Student: How does a nanobody grip a site where exposed backbone groups, which need hydrogen-bond partners, lie among greasy side chains? The target is PyrR, a bacterial pyr operon regulator and uracil phosphoribosyltransferase.

Target sequence: MLVCSMANYLNHHLKTQNRDDVLMVGIQTGGVWVAERLHALLKLPKPLGQLNIAFYRDDFSRIGLHPHVKPSSLPLEVENHHIILVDDVLHTGRTVRAALNEIFDYGRPASVTLAVLIERNGRELPIQPNIIGCSLCVEPGKHIKLCGPESLSLEIRTLHE

Starting nanobody: EVQLVESGGGLVQPGGSLRLSCAASGFTFSNYDMSWVRQAPGKGLEWIGRIFFFGTIYYNPSLKSLVTISRDNSKNTLYLQMNSLRAEDTATYYCAKYSLEPDYSGILTPKIYWGQGTTVTVSS

In silico complex, binder last:
Amino acid sequence: MLVCSMANYLNHHLKTQNRDDVLMVGIQTGGVWVAERLHALLKLPKPLGQLNIAFYRDDFSRIGLHPHVKPSSLPLEVENHHIILVDDVLHTGRTVRAALNEIFDYGRPASVTLAVLIERNGRELPIQPNIIGCSLCVEPGKHIKLCGPESLSLEIRTLHE
Amino acid sequence: EVQLVESGGGLVQPGGSLRLSCAASGFTFSNYDMSWVRQAPGKGLEWIGRIFFFGTIYYNPSLKSLVTISRDNSKNTLYLQMNSLRAEDTATYYCAKYSLEPDYSGILTPKIYWGQGTTVTVSS
Repeated sequence: MLVCSMANYLNHHLKTQNRDDVLMVGIQTGGVWVAERLHALLKLPKPLGQLNIAFYRDDFSRIGLHPHVKPSSLPLEVENHHIILVDDVLHTGRTVRAALNEIFDYGRPASVTLAVLIERNGRELPIQPNIIGCSLCVEPGKHIKLCGPESLSLEIRTLHE
Repeated sequence: EVQLVESGGGLVQPGGSLRLSCAASGFTFSNYDMSWVRQAPGKGLEWIGRIFFFGTIYYNPSLKSLVTISRDNSKNTLYLQMNSLRAEDTATYYCAKYSLEPDYSGILTPKIYWGQGTTVTVSS
């Protein structure tokens, strides 16, 4: 439901663009699940890119291999492409900032459009999404989780303590 | 109880303008996305637009030049400004509240609450 609505807005947003110049990029993990569905609905010709931001958020220790960490996978074609950056929940904006940093390390895109399934309260950075599935006001002490991958559902959960 | 009451409909001449209002009660208006939808006589529902509580507004591309959606959170009121009206804009206009509401297990399920509608007739 929400993903179909997002795809419709993205189709309108992209109507003046050559779809060969569009690259969709999902932020791991929930953002990739949303991006996969949007990519299929939009029938985009370029393969889906993926970003792993866990390195930035976790402030990794130098110690050891982290076996579940997956590297980012972006095509070399970022230069002058129109990037659609997809995440599941936009909260503080810190994850999106990290994703933008990584994208610009690859090259200089022509534009970056931010699409999120849920925009919630609690923003800490001047980051606003362009495409939104739904907005939600979340009570203190709670968070939203996207569950998947095969069947997507949203849950409200209590934070520890 | 969620209540949405549209007003401001009526008879208007082609080329005219009209502003519809939707008075909301029974919920914290400023925390929810709101929509306008219309139904012409004998036709299906046609989505007009959605205003997100953070302020982003999506419009049906075919209507974007004719309409403006706004909200006033201090008055718990959603507005639809319509300009350059044509006979094909004759319809019943509804406001709607979109919400994601948790069930007993915490799973967020979409719910839509509708107003009763207000009728706009565009005729000479």

Tutor: It has to match both kinds of chemistry, and comparing mutants suggests how. All structures and outcomes here are computed predictions, not measurements. Each mutant is judged against the reference, the best design so far. Numbering runs sequentially along each chain, without an antibody scheme.

Student: What does D33F do in the binder's CDR1?

Tutor: It is predicted to be severely damaging. D33 hydrogen-bonds to both the backbone and side chain of target S135, whereas the mutant cannot be placed reliably. A phenyl ring cannot make those bonds, which probably contributes.

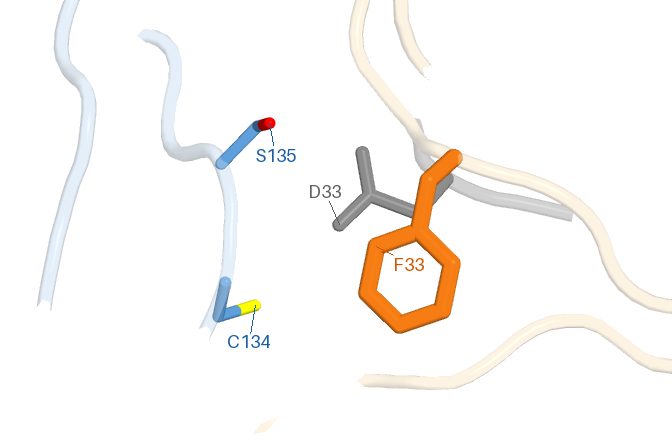
D33F overlaid on the reference pose near target C134 and S135, with the old side chain gray, the new one orange and target residues blue. Here and below, any dashes link polar atoms that lie close in one sampled model; a bond that most other predictions lack is treated as absent in the text.

Student: And F52G, in CDR2?

Tutor: The modelled interaction gets weaker. F52 rests against target I132 and C134, while glycine only grazes I132 and S135. Neighbours shift too: binder R50 gains a hydrogen bond to the target's G133 backbone, and Y58 loses one to the N130 backbone. The missing ring may not be the whole cause.

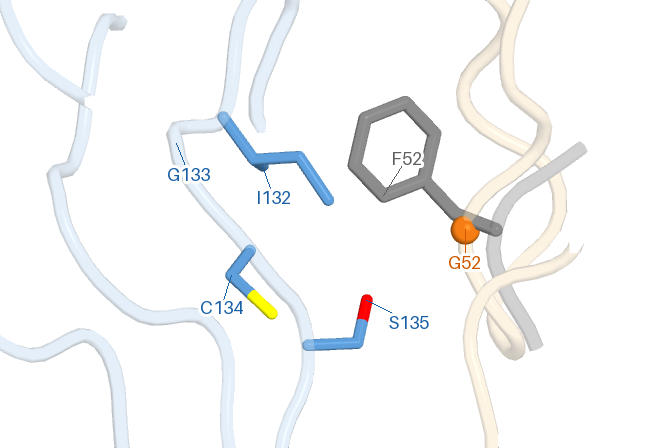
F52G beside target I132, C134 and S135.

Student: What about Y32D, in CDR1?

Tutor: It is predicted to be tolerated. Neither residue keeps a consistent contact with the target, which fits the lack of change. The starting design remains the reference.

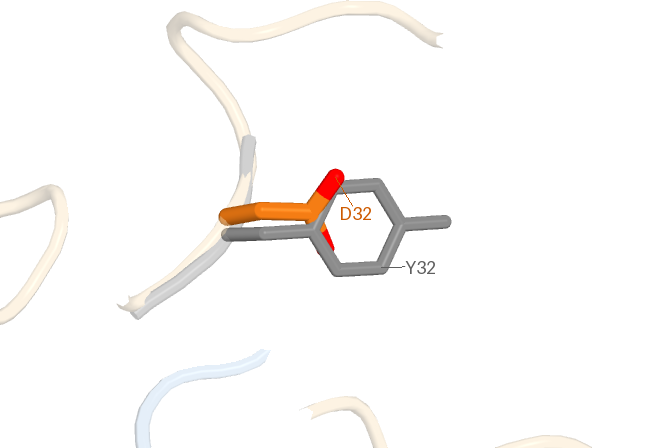
Y32D, with no target residue near enough to draw.

Student: Suppose F54L in CDR2 comes together with Y98H in CDR3?

Tutor: The pair is expected to help, and becomes the reference. F54 touches target E119, R120 and S135, while leucine keeps only E119. Position 98 has no lasting contact either way. Elsewhere, binder T56 gains a hydrogen bond to target Q128, and binder L100 and L108 reach target L136 and I144, respectively, although binder G106 loses its backbone bond to I156. Neither mutation can be credited alone.

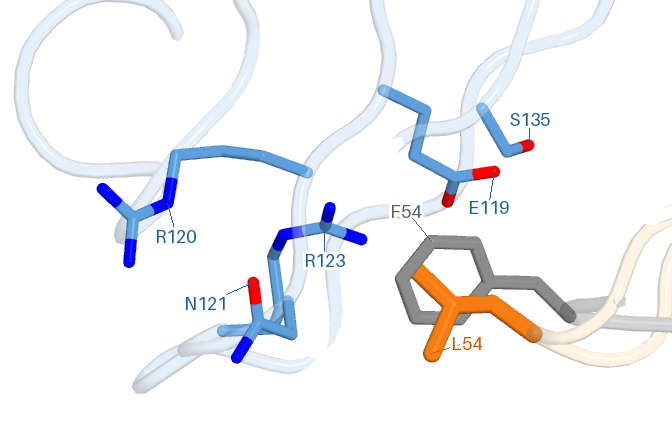
F54L near target E119, R120 and S135.

Student: Next door in CDR2, how does F53V fare?

Tutor: The modelled interaction gets stronger, so V53 is carried forward. Phenylalanine spreads over target N121, S135, L136 and C137. Valine touches just S135, but its backbone now hydrogen-bonds to that residue. The smaller side chain may let the loop settle into a better bonding position.

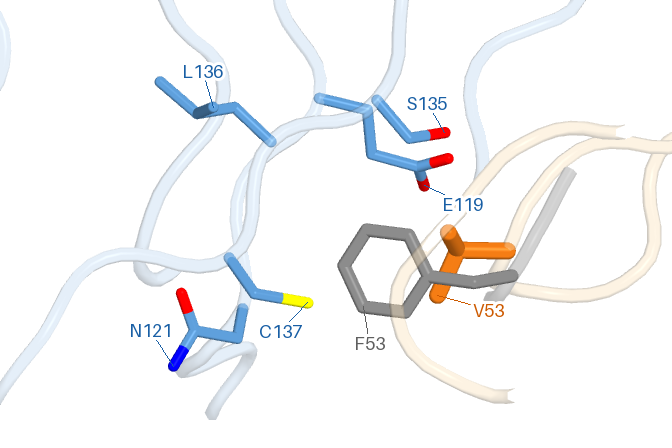
F53V beside target N121, S135, L136 and C137.

Student: What happens with L100V, in CDR3?

Tutor: It is expected to hurt badly. L100 lies against target C134 and L136, but valine, a carbon shorter, reaches only C134. Binder T56 also loses its bond to Q128. This hydrophobic patch seems to need leucine's reach.

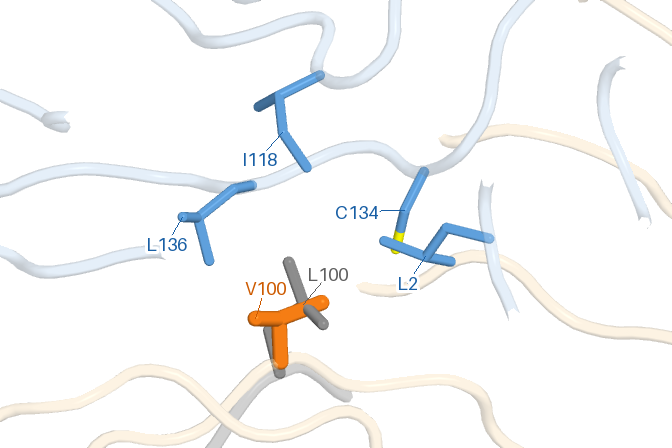
L100V facing target C134 and L136.

Student: Further along CDR3, what of L108W?

Tutor: That is predicted to be highly damaging. Both residues form a backbone-to-backbone hydrogen bond with target L154 and sit against L154, E155 and I156. The contacts therefore don't explain the loss.

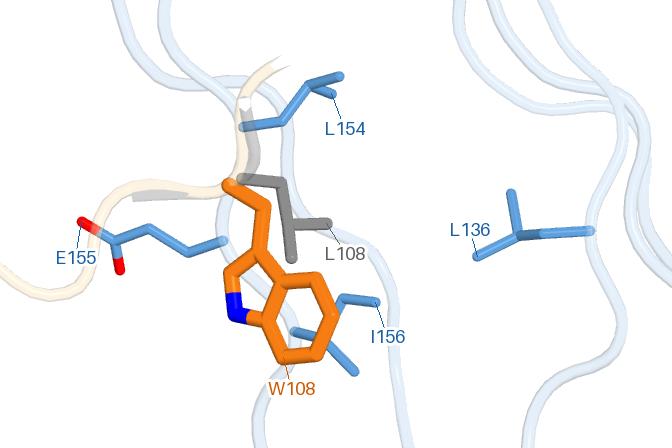
L108W alongside target L154, E155 and I156.

Student: And L100R?

Tutor: The modelled interaction gets far weaker. Leucine's contacts with target C134 and L136 give way to a complex with no dependable arrangement. Burying a long, charged side chain among nonpolar groups is a plausible cause.

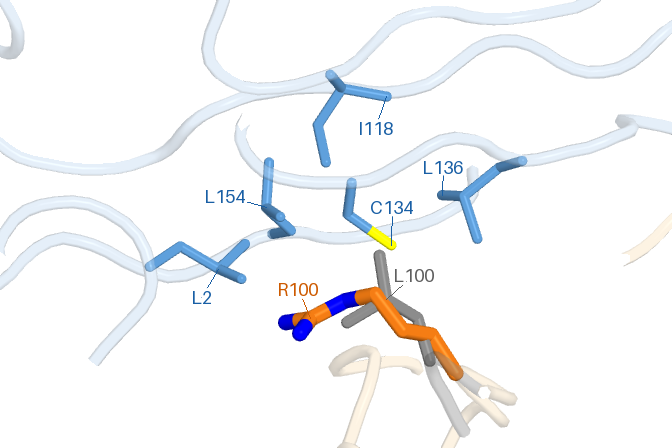
L100R near target L2, I118, C134, L136 and L154.

Student: How does L108V compare with the reference?

Tutor: It is expected to hurt greatly. Valine retains the backbone bond to target L154 and the contacts with L154 through I156, so again these offer no explanation. Since larger and smaller residues both do poorly, leucine's particular shape may matter.

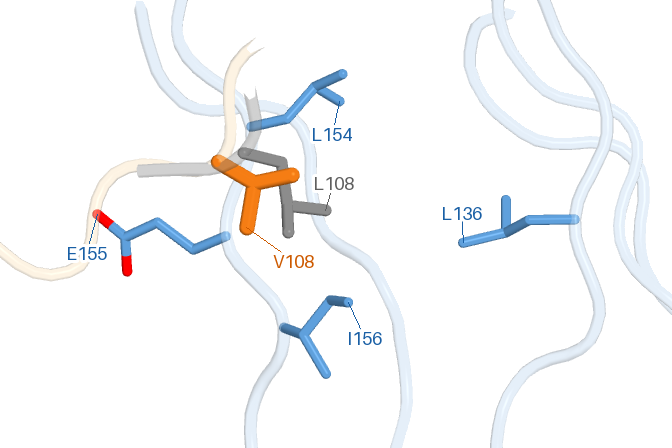
L108V alongside target L154, E155 and I156.

Student: Back in CDR1, what does N31D do?

Tutor: The predicted interaction is essentially unchanged, and the reference keeps N31. These similarly sized residues both touch target C137, a contact apparently indifferent to the added charge.

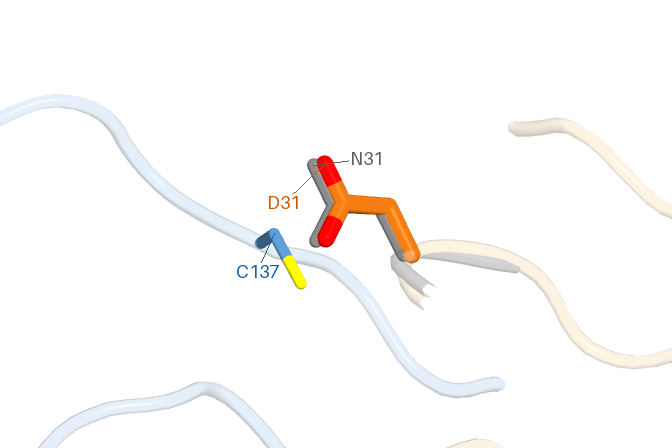
N31D next to target C137.

Student: What about F52Y?

Tutor: It is predicted to be tolerated. Tyrosine preserves the contact with target I132 and adds a hydrogen bond to its backbone, while binder R50 gains one to the G133 backbone. New bonds may only repay the cost of taking polar groups out of water. F52 stays.

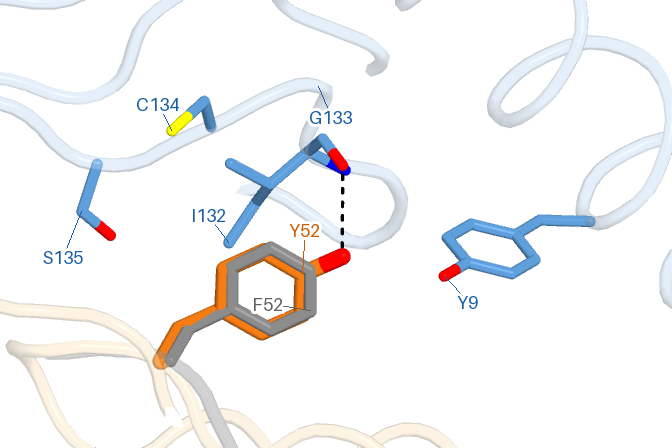
F52Y beside target I132 and G133.

Student: And L100F, in CDR3?

Tutor: It is predicted to be very damaging. The ring keeps target C134 and L136 and adds L2 and L154, but binder P110 loses its contact with L2. Perhaps the ring crowds the patch and displaces the loop. Touching more residues need not mean fitting better.

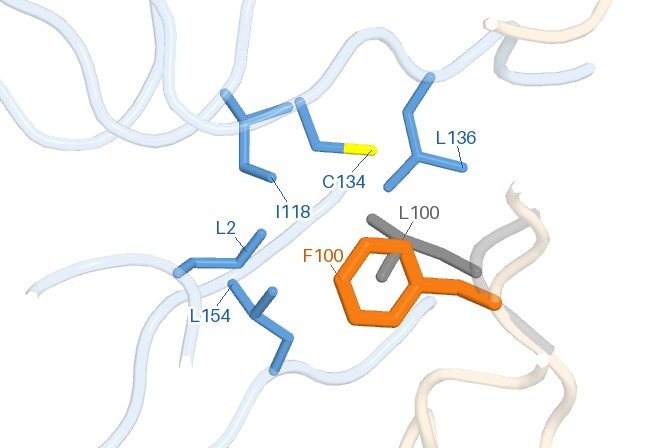
L100F among target L2, C134, L136 and L154.

Student: How does F52S turn out?

Tutor: The modelled interaction stays about level, so the reference stands. Serine trades the ring's contact with target I132 for glancing ones with E119, I132 and S135. Binder V53 and T56 lose their hydrogen bonds, while R50 gains one to the target's G133 backbone and framework W47 reaches target H12. A ring thus looks dispensable here. Glycine's cost might reflect extra flexibility, though that mutant has a different reference.

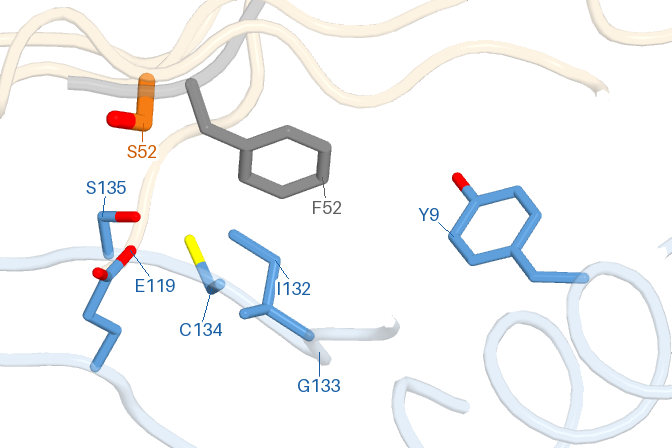
F52S near target E119, I132 and S135.

Student: What if D33S in CDR1 is combined with Y58I in CDR2?

Tutor: Together they are expected to hurt severely. In the reference, D33 hydrogen-bonds to target S135, while Y58 leans on target Y9 and I131 and bonds to the N130 backbone. The mutant has no trustworthy placement. Serine may be too short and isoleucine lacks a hydroxyl, but their effects can't be separated.

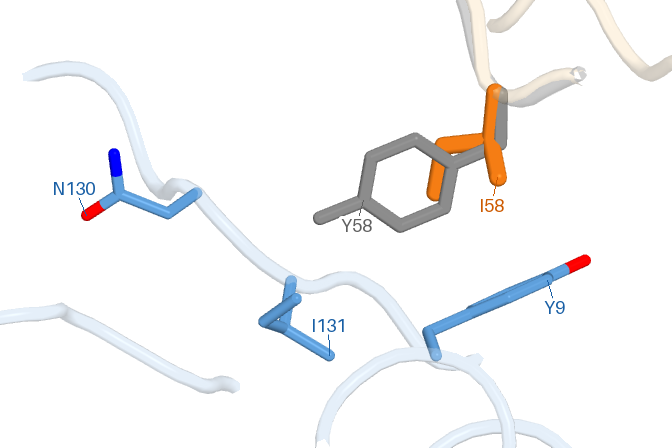
Y58I overlaid on the reference pose near target Y9, N130 and I131.

Student: And R50N, at the start of CDR2?

Tutor: The modelled interaction gets weaker. Arginine only brushes target Y9, G133 and C134, whereas asparagine hydrogen-bonds to Y9. That apparent gain leaves the result unexplained.

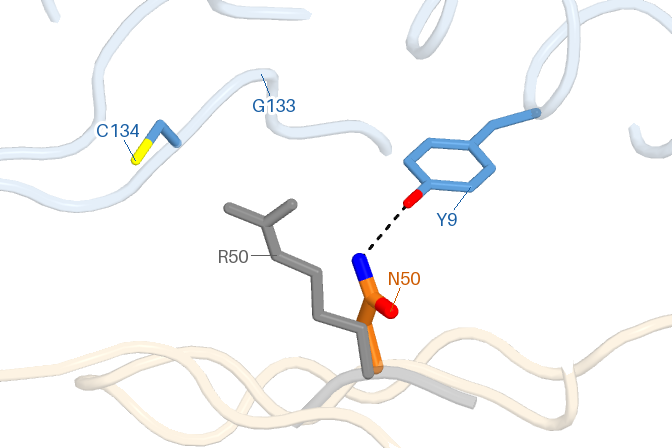
R50N near target Y9, G133 and C134.

Student: What does L54F do, restoring the starting residue in CDR2?

Tutor: It is predicted to be advantageous, and gives the new reference. Leucine touches only target E119, while phenylalanine covers E119, R120, N121 and S135. Polar residues have carbon-rich stretches too, and a flat ring may cover them better. The earlier paired gain might therefore come from Y98H, or the preference at 54 might depend on its neighbour at 53.

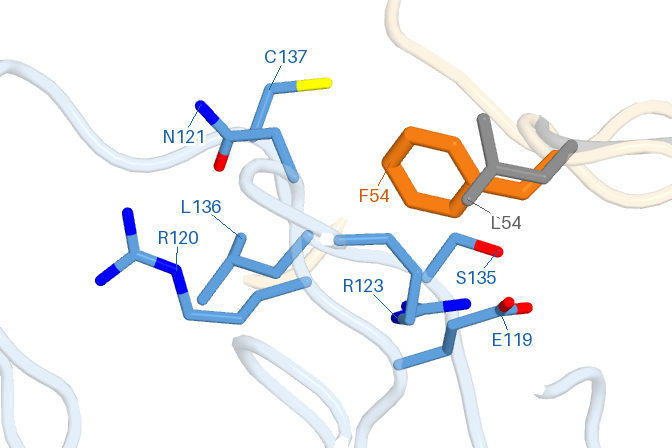
L54F against target E119, R120, N121 and S135.

Student: Which design is best overall?

Tutor: The one carrying F53V and Y98H, with F54 as at the start. Its modelled interaction is far stronger than the starting design's, and its interface is predicted with confidence.

Its sequence: EVQLVESGGGLVQPGGSLRLSCAASGFTFSNYDMSWVRQAPGKGLEWIGRIFVFGTIYYNPSLKSLVTISRDNSKNTLYLQMNSLRAEDTATYYCAKHSLEPDYSGILTPKIYWGQGTTVTVSS

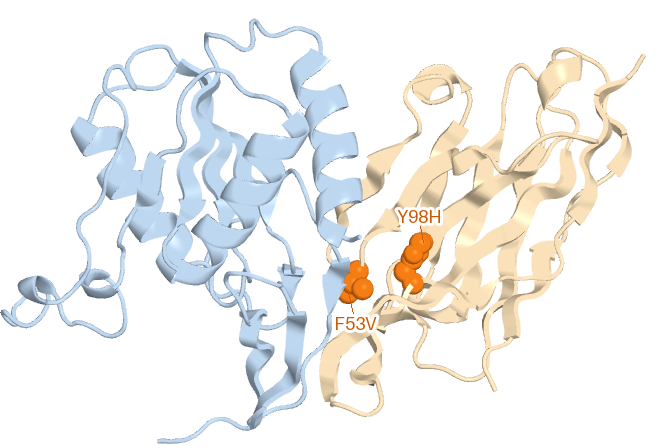
The whole final complex, with the target pale blue, the binder pale orange and the changed side chains, V53 and H98, as orange spheres.

Student: So what does this target want from a binder?

Tutor: The predictions favor hydrogen bonds around target S135, flanked by closely fitted nonpolar side chains. On the binder, that means aspartate at 33 and a compact valine at 53 to engage S135, with phenylalanine at 54 covering target E119 through N121. In CDR3, they favor leucine at 100 against target C134 and L136, and leucine at 108 along the L154 to I156 strand.

They also support keeping binder R50 and, less certainly, Y58 and H98, which change only in pairs. Positions 31, 32 and 52 allow some latitude. They disfavor a phenyl ring at 33, glycine at 52, charge at 100, and either shrinking or enlarging those two leucines.